Researcher: A lone tryptophan sits in a loop between two helices of our target, a helix-turn-helix transcriptional regulator. We start from a 94-residue minibinder.

Target: MQNLVCESRQALAWSQQRLADELGVSRQTIISIERGRFDPSLPLAFRLAATFGTTLEELFFPEQDASSSDASVPPSTSPQSQP

Starting binder: SEAIRNLLLEHFNTVVSLRKQFDAAETLSQLYDIRQDLFDILDDMESDAEFFKKNGVALADRLFYAEITGEIAKIIYALISEVEKRIAEKEAQQ

This is the structural model for those sequences.
Amino acid sequence: MQNLVCESRQALAWSQQRLADELGVSRQTIISIERGRFDPSLPLAFRLAATFGTTLEELFFPEQDASSSDASVPPSTSPQSQP
Amino acid sequence: SEAIRNLLLEHFNTVVSLRKQFDAAETLSQLYDIRQDLFDILDDMESDAEFFKKNGVALADRLFYAEITGEIAKIIYALISEVEKRIAEKEAQQ
């Protein structure tokens, strides 16, 4: 699942540590999400969207590795990552 | 700007926290994690600089950010050196 967590955090001029503190997770969890190594749980994904003042569908969207198996429009019912 | 100064303080405070963790560290696992976290700060500061450039942040703010993160990087590299020295000592005891 592609995401805009890094860009959204940087737009606020927040460090990874500050975002981690805000959400009650480790800094390593934030790094893993930003690098695409870990999809957050649904509760965490909603909290991220709320923190950035955006929607889940704008923050998380299907991977577009070759446009072969994803939606080509902005997500309105984007798939949710597991925990 | 105030946002940039706050971000720099956050980076610095994270390094201070990692030094405290290093002072209290007892295991190789803790030392490896501290070393990785220090390198991750360096990567984040570089990523921030790229983001600010791509998104039209004022040149004065970008230059200030580069100057201060350069100083923070010096502190980080010195701490990495201390962490690696203690890692080597503990590995030699195995």
């Amino acid at each position: 699942m592609q995401n805009l967590v890094c860009e959204s955090r940087q737009a606020l001029a927040w460090s990874q540590q500050r975002l981690a503190d805000e959400l009650g997770v480790s800094r390593q969890t934030i790094i893993s999400i930003e690098r695409g190594r870990f999809d957050p749980s649904l509760p965490l994904a909603f909290r991220l969207a709320a923190t950035f003042g955006t929607t889940l569908e704008e923050l998380f969207f299907p991977e577009q590795d070759a446009s072969s198996s994803d939606a080509s429009v902005p997500p309105s019912t984007s798939p949710q990552s597991q925990p | 700007s105030e946002a940039i100064r706050n971000l720099l303080l956050e980076h610095f405070n994270t390094v201070v926290s990692l030094r405290k963790q290093f002072d209290a560290a007892e295991t190789l696992s803790q030392l490896y994690d501290i070393r990785q976290d220090l390198f991750d700060i360096l990567d984040d500061m570089e990523s921030d600089a790229e983001f600010f450039k791509k998104n039209g942040v004022a040149l004065a703010d970008r230059l200030f950010y580069a100057e201060i993160t350069g100083e923070i990087a010096k502190i980080i590299y010195a701490l990495i050196s201390e962490v690696e020295k203690r890692i080597a000592e503990k590995e030699a005891q195995q």

Modeller: Every structure and outcome here is a computed prediction, not a laboratory measurement. Mutations are always in the binder, and each variant is compared with the baseline, the best design so far. The starting binder has no reliable placement on the target, so it has no contacts to assign.

Researcher: Can His11Phe in helix 1, Asp37Ser in helix 2 and Thr69Ser in helix 3 together be regarded as beneficial?

Modeller: No, they are predicted to be detrimental. The binder still has no dependable pose, so contacts cannot explain why.

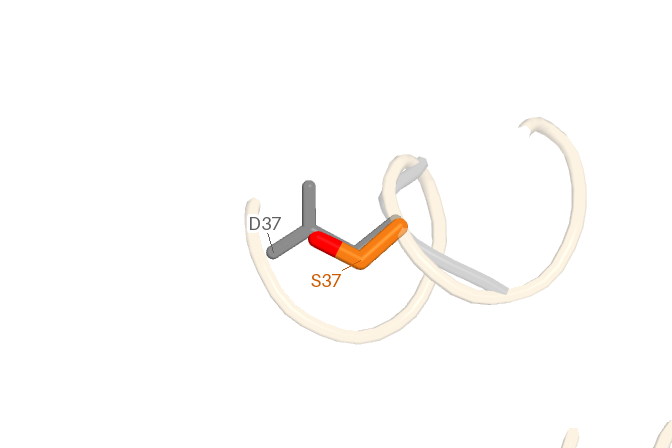
Asp37Ser, with the old binder overlaid on the new pose and no target residue near enough to draw; close-ups show old side chains gray, new ones orange and target residues blue. In every panel, a dashed line is a polar contact in that particular model; the discussion ignores those that don't recur across predictions.

Researcher: What do Asp40His and Asp48Glu, both in helix 2, do to the strength of the complex?

Modeller: They weaken it in the prediction. One acid is removed and another lengthened, but the placement stays uncertain.

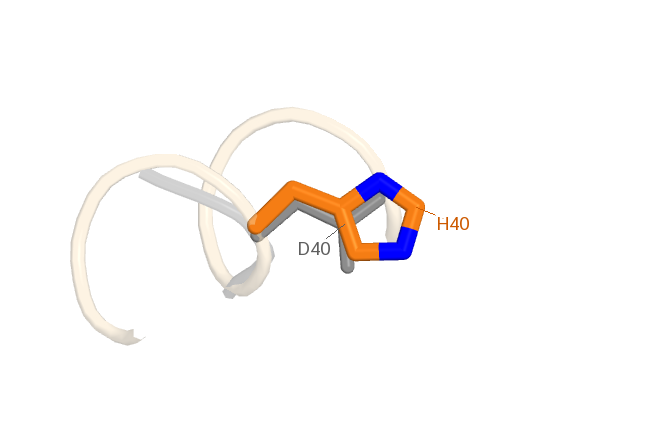
Asp40His, with the old binder overlaid on the new pose and no target residue near enough to draw.

Researcher: Does Thr14Asp, in helix 1, reduce affinity?

Modeller: Yes, predicted affinity falls. Without a credible pose, the added charge has no identifiable partner.

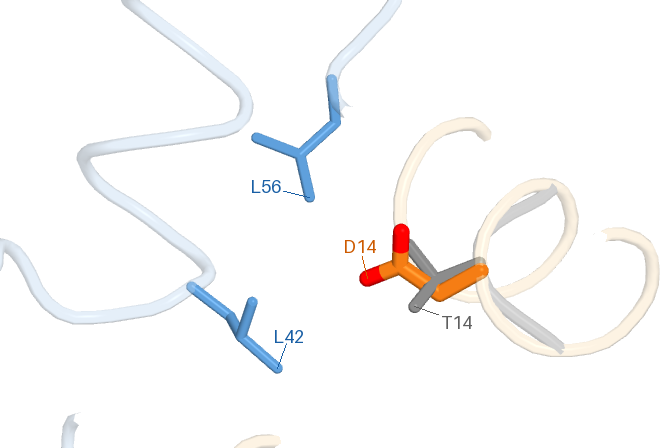
Thr14Asp near target Leu42 and Leu56, with the old binder overlaid on the new pose.

Researcher: Should a variant with Leu7Phe and Glu10Trp, both in helix 1, bind worse than the baseline?

Modeller: Yes, it is expected to bind worse. Two added aromatic rings do not settle the binder onto the target.

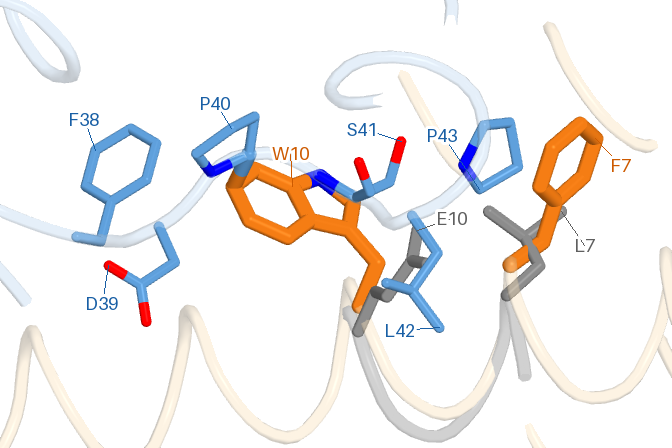
Glu10Trp and Leu7Phe near target Phe38 through Pro43, with the old binder overlaid on the new pose.

Researcher: I'm curious whether Phe51Val, in helix 2, leaves the target bound more firmly.

Modeller: No, less firmly, as modelled. The side chain shrinks, but there is still no trustworthy interface to interpret.

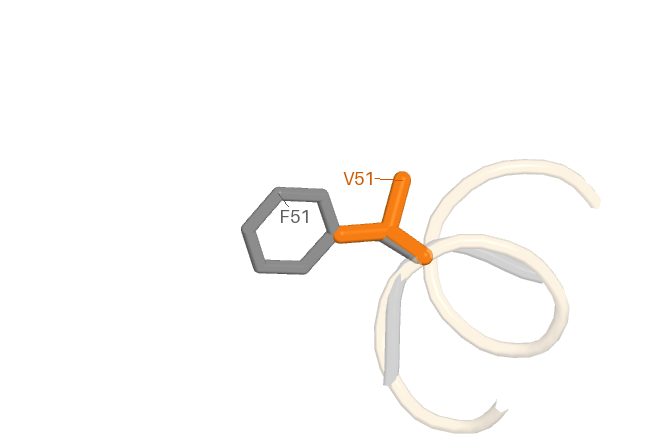
Phe51Val, with the old binder overlaid on the new pose and no target residue near enough to draw.

Researcher: Does Asp48Asn, in helix 2, render the binder less effective?

Modeller: No, it is predicted to be more effective, and becomes the baseline. A credible pose appears, with Asn48 hydrogen-bonding to target Gln10. The amide drops a negative charge and can donate hydrogen bonds, either of which may help.

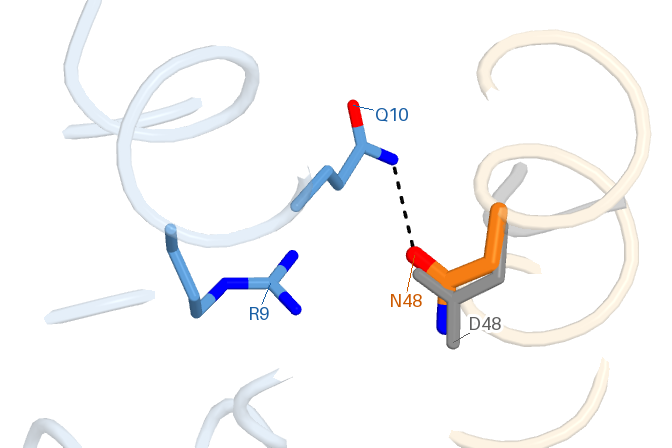
Asp48Asn beside target Arg9 and Gln10.

Researcher: Binder Leu7 now rests against the target's loop of Ala13, Trp14 and Ser15, while Phe52 grazes target Gln10. Are Leu7Ile and Phe52Val beneficial?

Modeller: No, the prediction is strongly unfavorable, and the pose becomes unreliable. Isoleucine branches nearer the backbone and may fit the loop poorly, though losing the Phe52 ring could also matter.

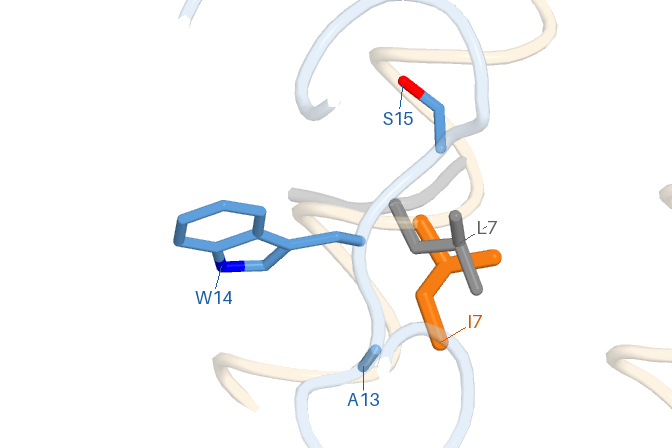
Leu7Ile overlaid on the earlier pose, beside target Ala13, Trp14 and Ser15.

Researcher: Binder Asp40 lies against target Ile31 and forms a salt bridge with Arg35, and Asn48 bonds to target Gln10. What do Asp40Asn and Asn48His do to the complex?

Modeller: They weaken it greatly in the model, leaving no clear placement. One removes a charge and the other replaces the amide that first brought a pose; their effects cannot be separated.

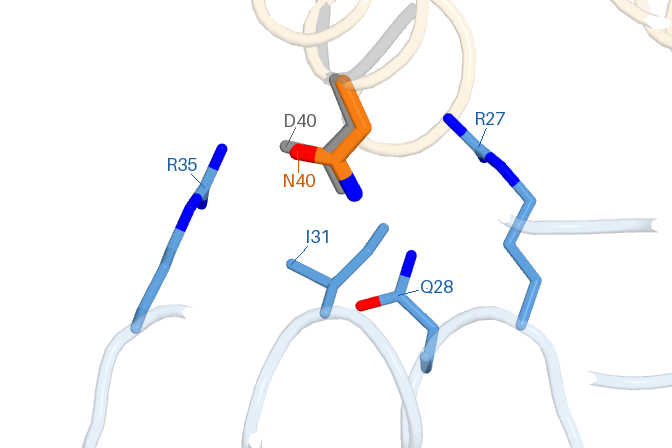
Asp40Asn overlaid on the earlier pose, beside target Arg27, Gln28, Ile31 and Arg35.

Researcher: Binder His11 and Asp33 have no lasting contacts, and Thr14 only brushes target Gln17 and Arg27. Do His11Phe, Thr14Asp and Asp33Phe reduce affinity?

Modeller: No, predicted affinity rises sharply, and all three join the baseline. Phe11 packs against target Ser15, Asp14 meets Gln17 and forms a salt bridge with Arg27, and Phe33 has no regular partner. Binder Asp44 gains a hydrogen bond to the target's Gln16 backbone and no longer sits near the like-charged Glu34. The bonds from binder Asn48 to Gln10 and from the Asp37 backbone to Arg27 disappear.

No single mutation can take the credit. Thr14Asp was unfavorable on the starting binder, so its value probably depends on the surrounding sequence and pose.

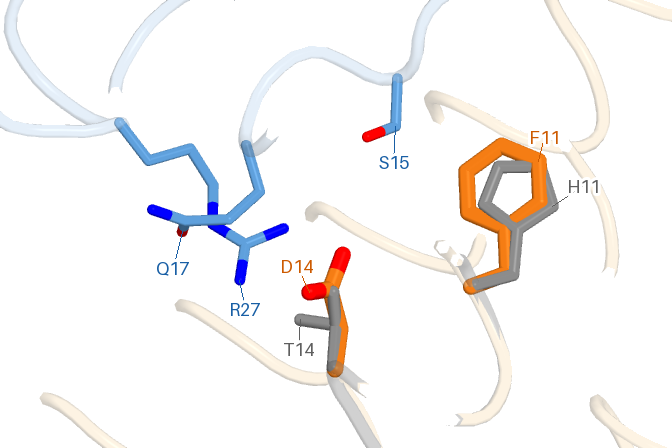
Thr14Asp and His11Phe beside target Ser15, Gln17 and Arg27, with the old binder overlaid on the new pose.

Researcher: Ser47, in binder helix 2, hydrogen-bonds to target Gln10 through both backbone and side chain. Should Ser47Asp bind worse?

Modeller: Yes, worse than the baseline, by prediction. Asp47 keeps the backbone bond and gains a salt bridge with target Arg35, but loses the side-chain bond. The new charge pair apparently cannot make up for the hydroxyl.

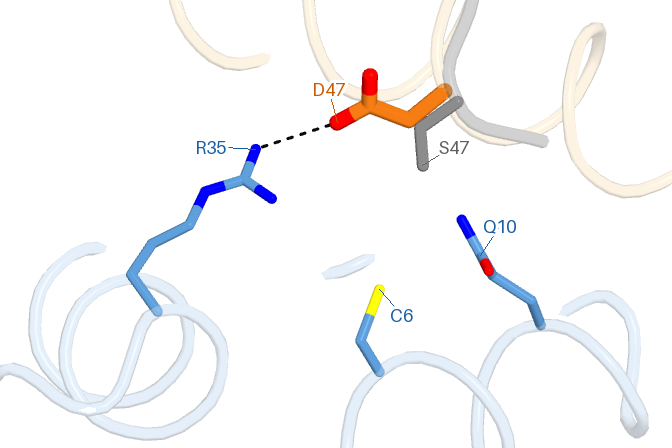
Ser47Asp with target Cys6, Gln10 and Arg35.

Researcher: Binder Leu7 still sits on the tryptophan loop, while Lys54 has no consistent partner. Do Leu7Glu and Lys54Ser leave the target bound more firmly?

Modeller: No, far less firmly in the prediction, with no dependable pose. Putting a charge where a nonpolar side chain covered the loop is the likelier cause, though it is not isolated.

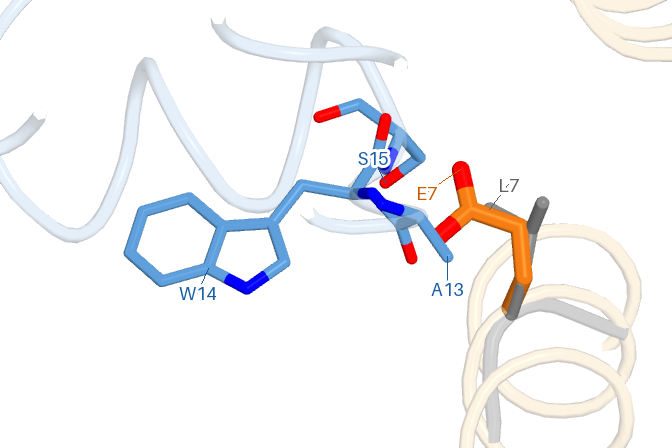
Leu7Glu overlaid on the earlier pose, beside target Ala13, Trp14 and Ser15.

Researcher: Back at binder Ser47, with its two bonds to target Gln10, does Ser47Ala make the binder less effective?

Modeller: Yes, less effective, as computed. Ala47 only skims Gln10, and both bonds are gone. Since aspartate also fares worse, the small hydroxyl itself seems to matter.

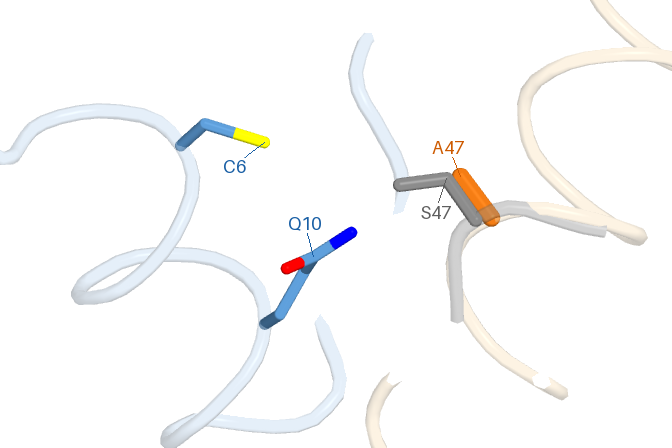
Ser47Ala with target Cys6 and Gln10.

Researcher: Binder Ile41 leans on target Arg27. Asp44 forms a salt bridge with target Arg9, lies against Gln16 and bonds to its backbone. Asn48 lightly touches target Arg9, Gln10 and Trp14. Are Ile41Lys, Asp44Tyr and Asn48Tyr beneficial?

Modeller: No, they are predicted to be very detrimental, and the placement is lost. Lysine could repel Arg27, while the tyrosines remove Arg9's acidic partner and may crowd the site.

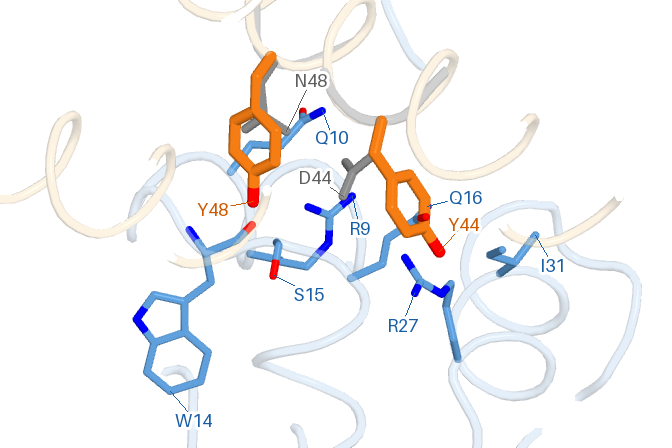
Asp44Tyr and Asn48Tyr overlaid on the earlier pose, with target residues including Arg9, Gln10, Trp14 and Gln16.

Researcher: Given those light contacts of binder Asn48, and none that last for Lys54, what do Asn48Ser and Lys54Ser do to the complex?

Modeller: They weaken the modelled complex. Ser48 still brushes target Arg9 and Gln10 but no longer reaches Trp14, and Ser54 has no regular partner. So small a contact change does not clearly explain the result.

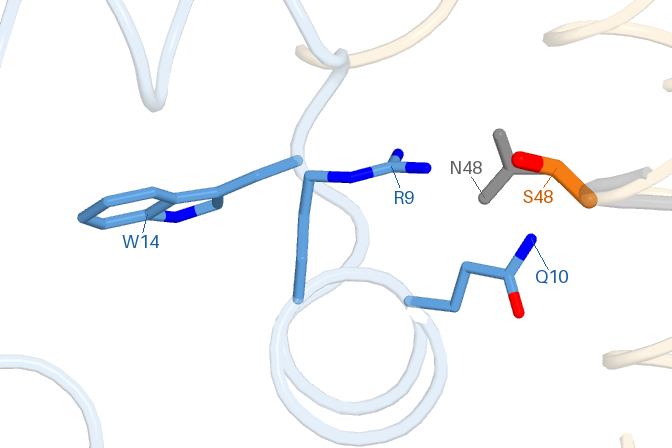
Asn48Ser with target Arg9, Gln10 and Trp14.

Researcher: Binder Asp37 and Asp40 both hydrogen-bond to target Gln28, and Asp40 also lies against Ile31. Do Asp37Glu and Asp40Ala reduce affinity?

Modeller: No, they raise predicted affinity, and both enter the baseline. Glu37 keeps the Gln28 bond and adds packing and a salt bridge with target Arg27. Ala40 only grazes target Gln16, Arg27, Gln28 and Ile31, while binder Gln36 now packs against Gln28. Glutamate's extra reach plausibly helps, though alanine may contribute by making room.

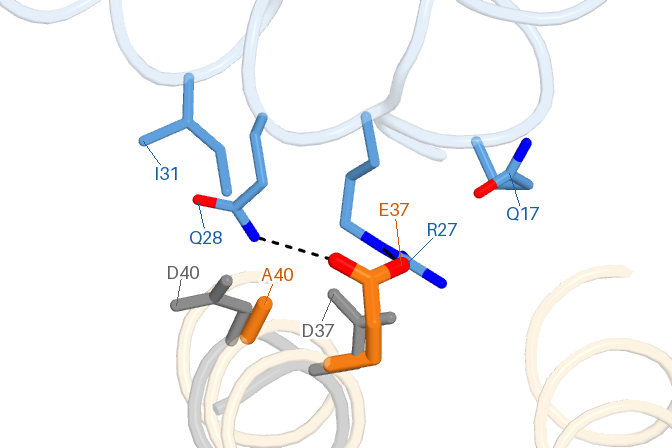
Asp40Ala and Asp37Glu with target Gln17, Arg27, Gln28 and Ile31.

Researcher: Binder Asp44 still engages target Arg9 and Gln16, and Ser47 still holds Gln10. Should Asp44Glu with Ser47Leu bind worse?

Modeller: Yes, much worse, the prediction says. Glu44 keeps the aspartate's contacts and adds target Ser15, and binder Asn48 regains its Gln10 bond, but Leu47 keeps only the backbone bond. Losing the hydroxyl fits the other Ser47 variants, although the longer acid may also strain the fit.

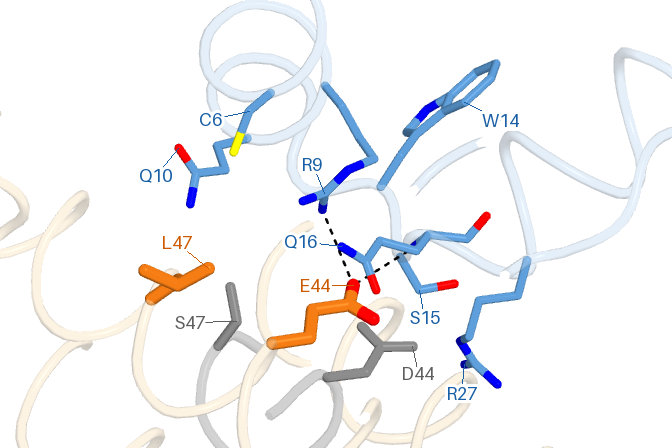
Asp44Glu and Ser47Leu with target residues including Arg9, Gln10, Ser15 and Gln16.

Researcher: Binder Leu7 covers the target loop, Phe11 meets its Ser15, and Asp44 pairs with target Arg9 and Gln16. I'm curious whether Leu7Asn, Phe11Gln and Asp44His hold the target more firmly.

Modeller: No, predicted binding is far weaker, with no reliable pose. Two nonpolar contacts turn polar and an acid is removed, and any of these could be responsible.

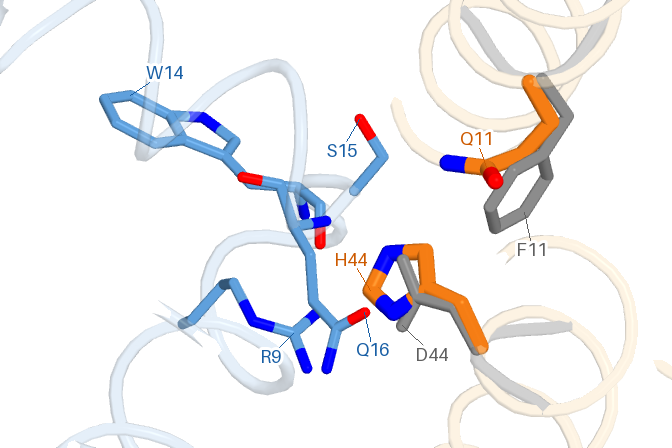
Asp44His and Phe11Gln overlaid on the earlier pose, with target Arg9, Trp14, Ser15 and Gln16.

Researcher: Besides Leu7 on the loop and Asn48 brushing target Arg9, Gln10 and Trp14, binder Phe51 lies against target Glu7, Gln10 and Ala11. Do Leu7Val, Asn48Gln and Phe51Asn render the binder less effective?

Modeller: Yes, much less effective in the model, and its placement becomes uncertain. Valine and asparagine offer less nonpolar surface, which probably loosens the packing, but the longer amide at 48 could share the blame.

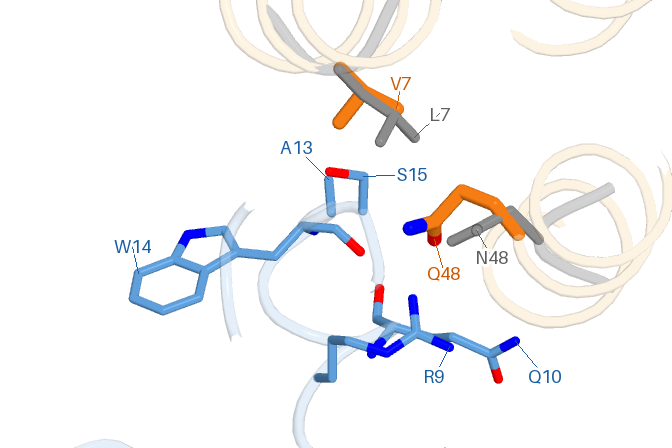
Leu7Val and Asn48Gln overlaid on the earlier pose, with target Arg9, Gln10, Ala13, Trp14 and Ser15.

Researcher: Which design comes out best overall?

Modeller: The one carrying His11Phe, Thr14Asp, Asp33Phe, Asp37Glu, Asp40Ala and Asp48Asn. It is predicted to bind far better than the start, with a well-defined interface.

Its sequence: SEAIRNLLLEFFNDVVSLRKQFDAAETLSQLYFIRQELFAILDDMESNAEFFKKNGVALADRLFYAEITGEIAKIIYALISEVEKRIAEKEAQQ

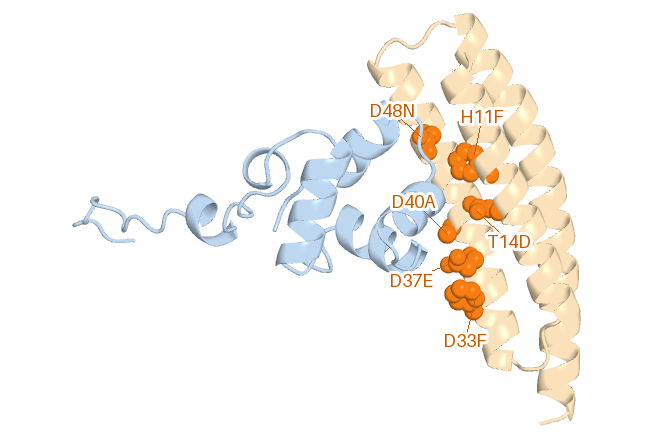
The whole final complex, with the target pale blue, the binder pale orange and side chains that differ from the start as orange spheres.

Researcher: What does this target want from a binder?

Modeller: The predictions favor acids facing its arginines: binder Glu10 with Arg18, Asp14 and Glu37 with Arg27, and Asp44 with Arg9. Three of these also make hydrogen bonds, Glu10 to target Ser15, Glu37 to Gln28 and Asp44 to the Gln16 backbone.

They favor nonpolar packing alongside, with binder Leu7 and Phe11 on the tryptophan loop, Ile41 on target Arg27, and Phe51 on Glu7, Gln10 and Ala11. Near target Gln10, they prefer serine at binder position 47 and asparagine at 48, while alanine suffices at 40 when paired with Glu37.

They disfavor replacing Ser47, even to gain a salt bridge. Variants that change Leu7 or Asp44, shrink Phe51 or enlarge Asn48 also fare worse, though most carry several mutations, so those individual preferences are less certain.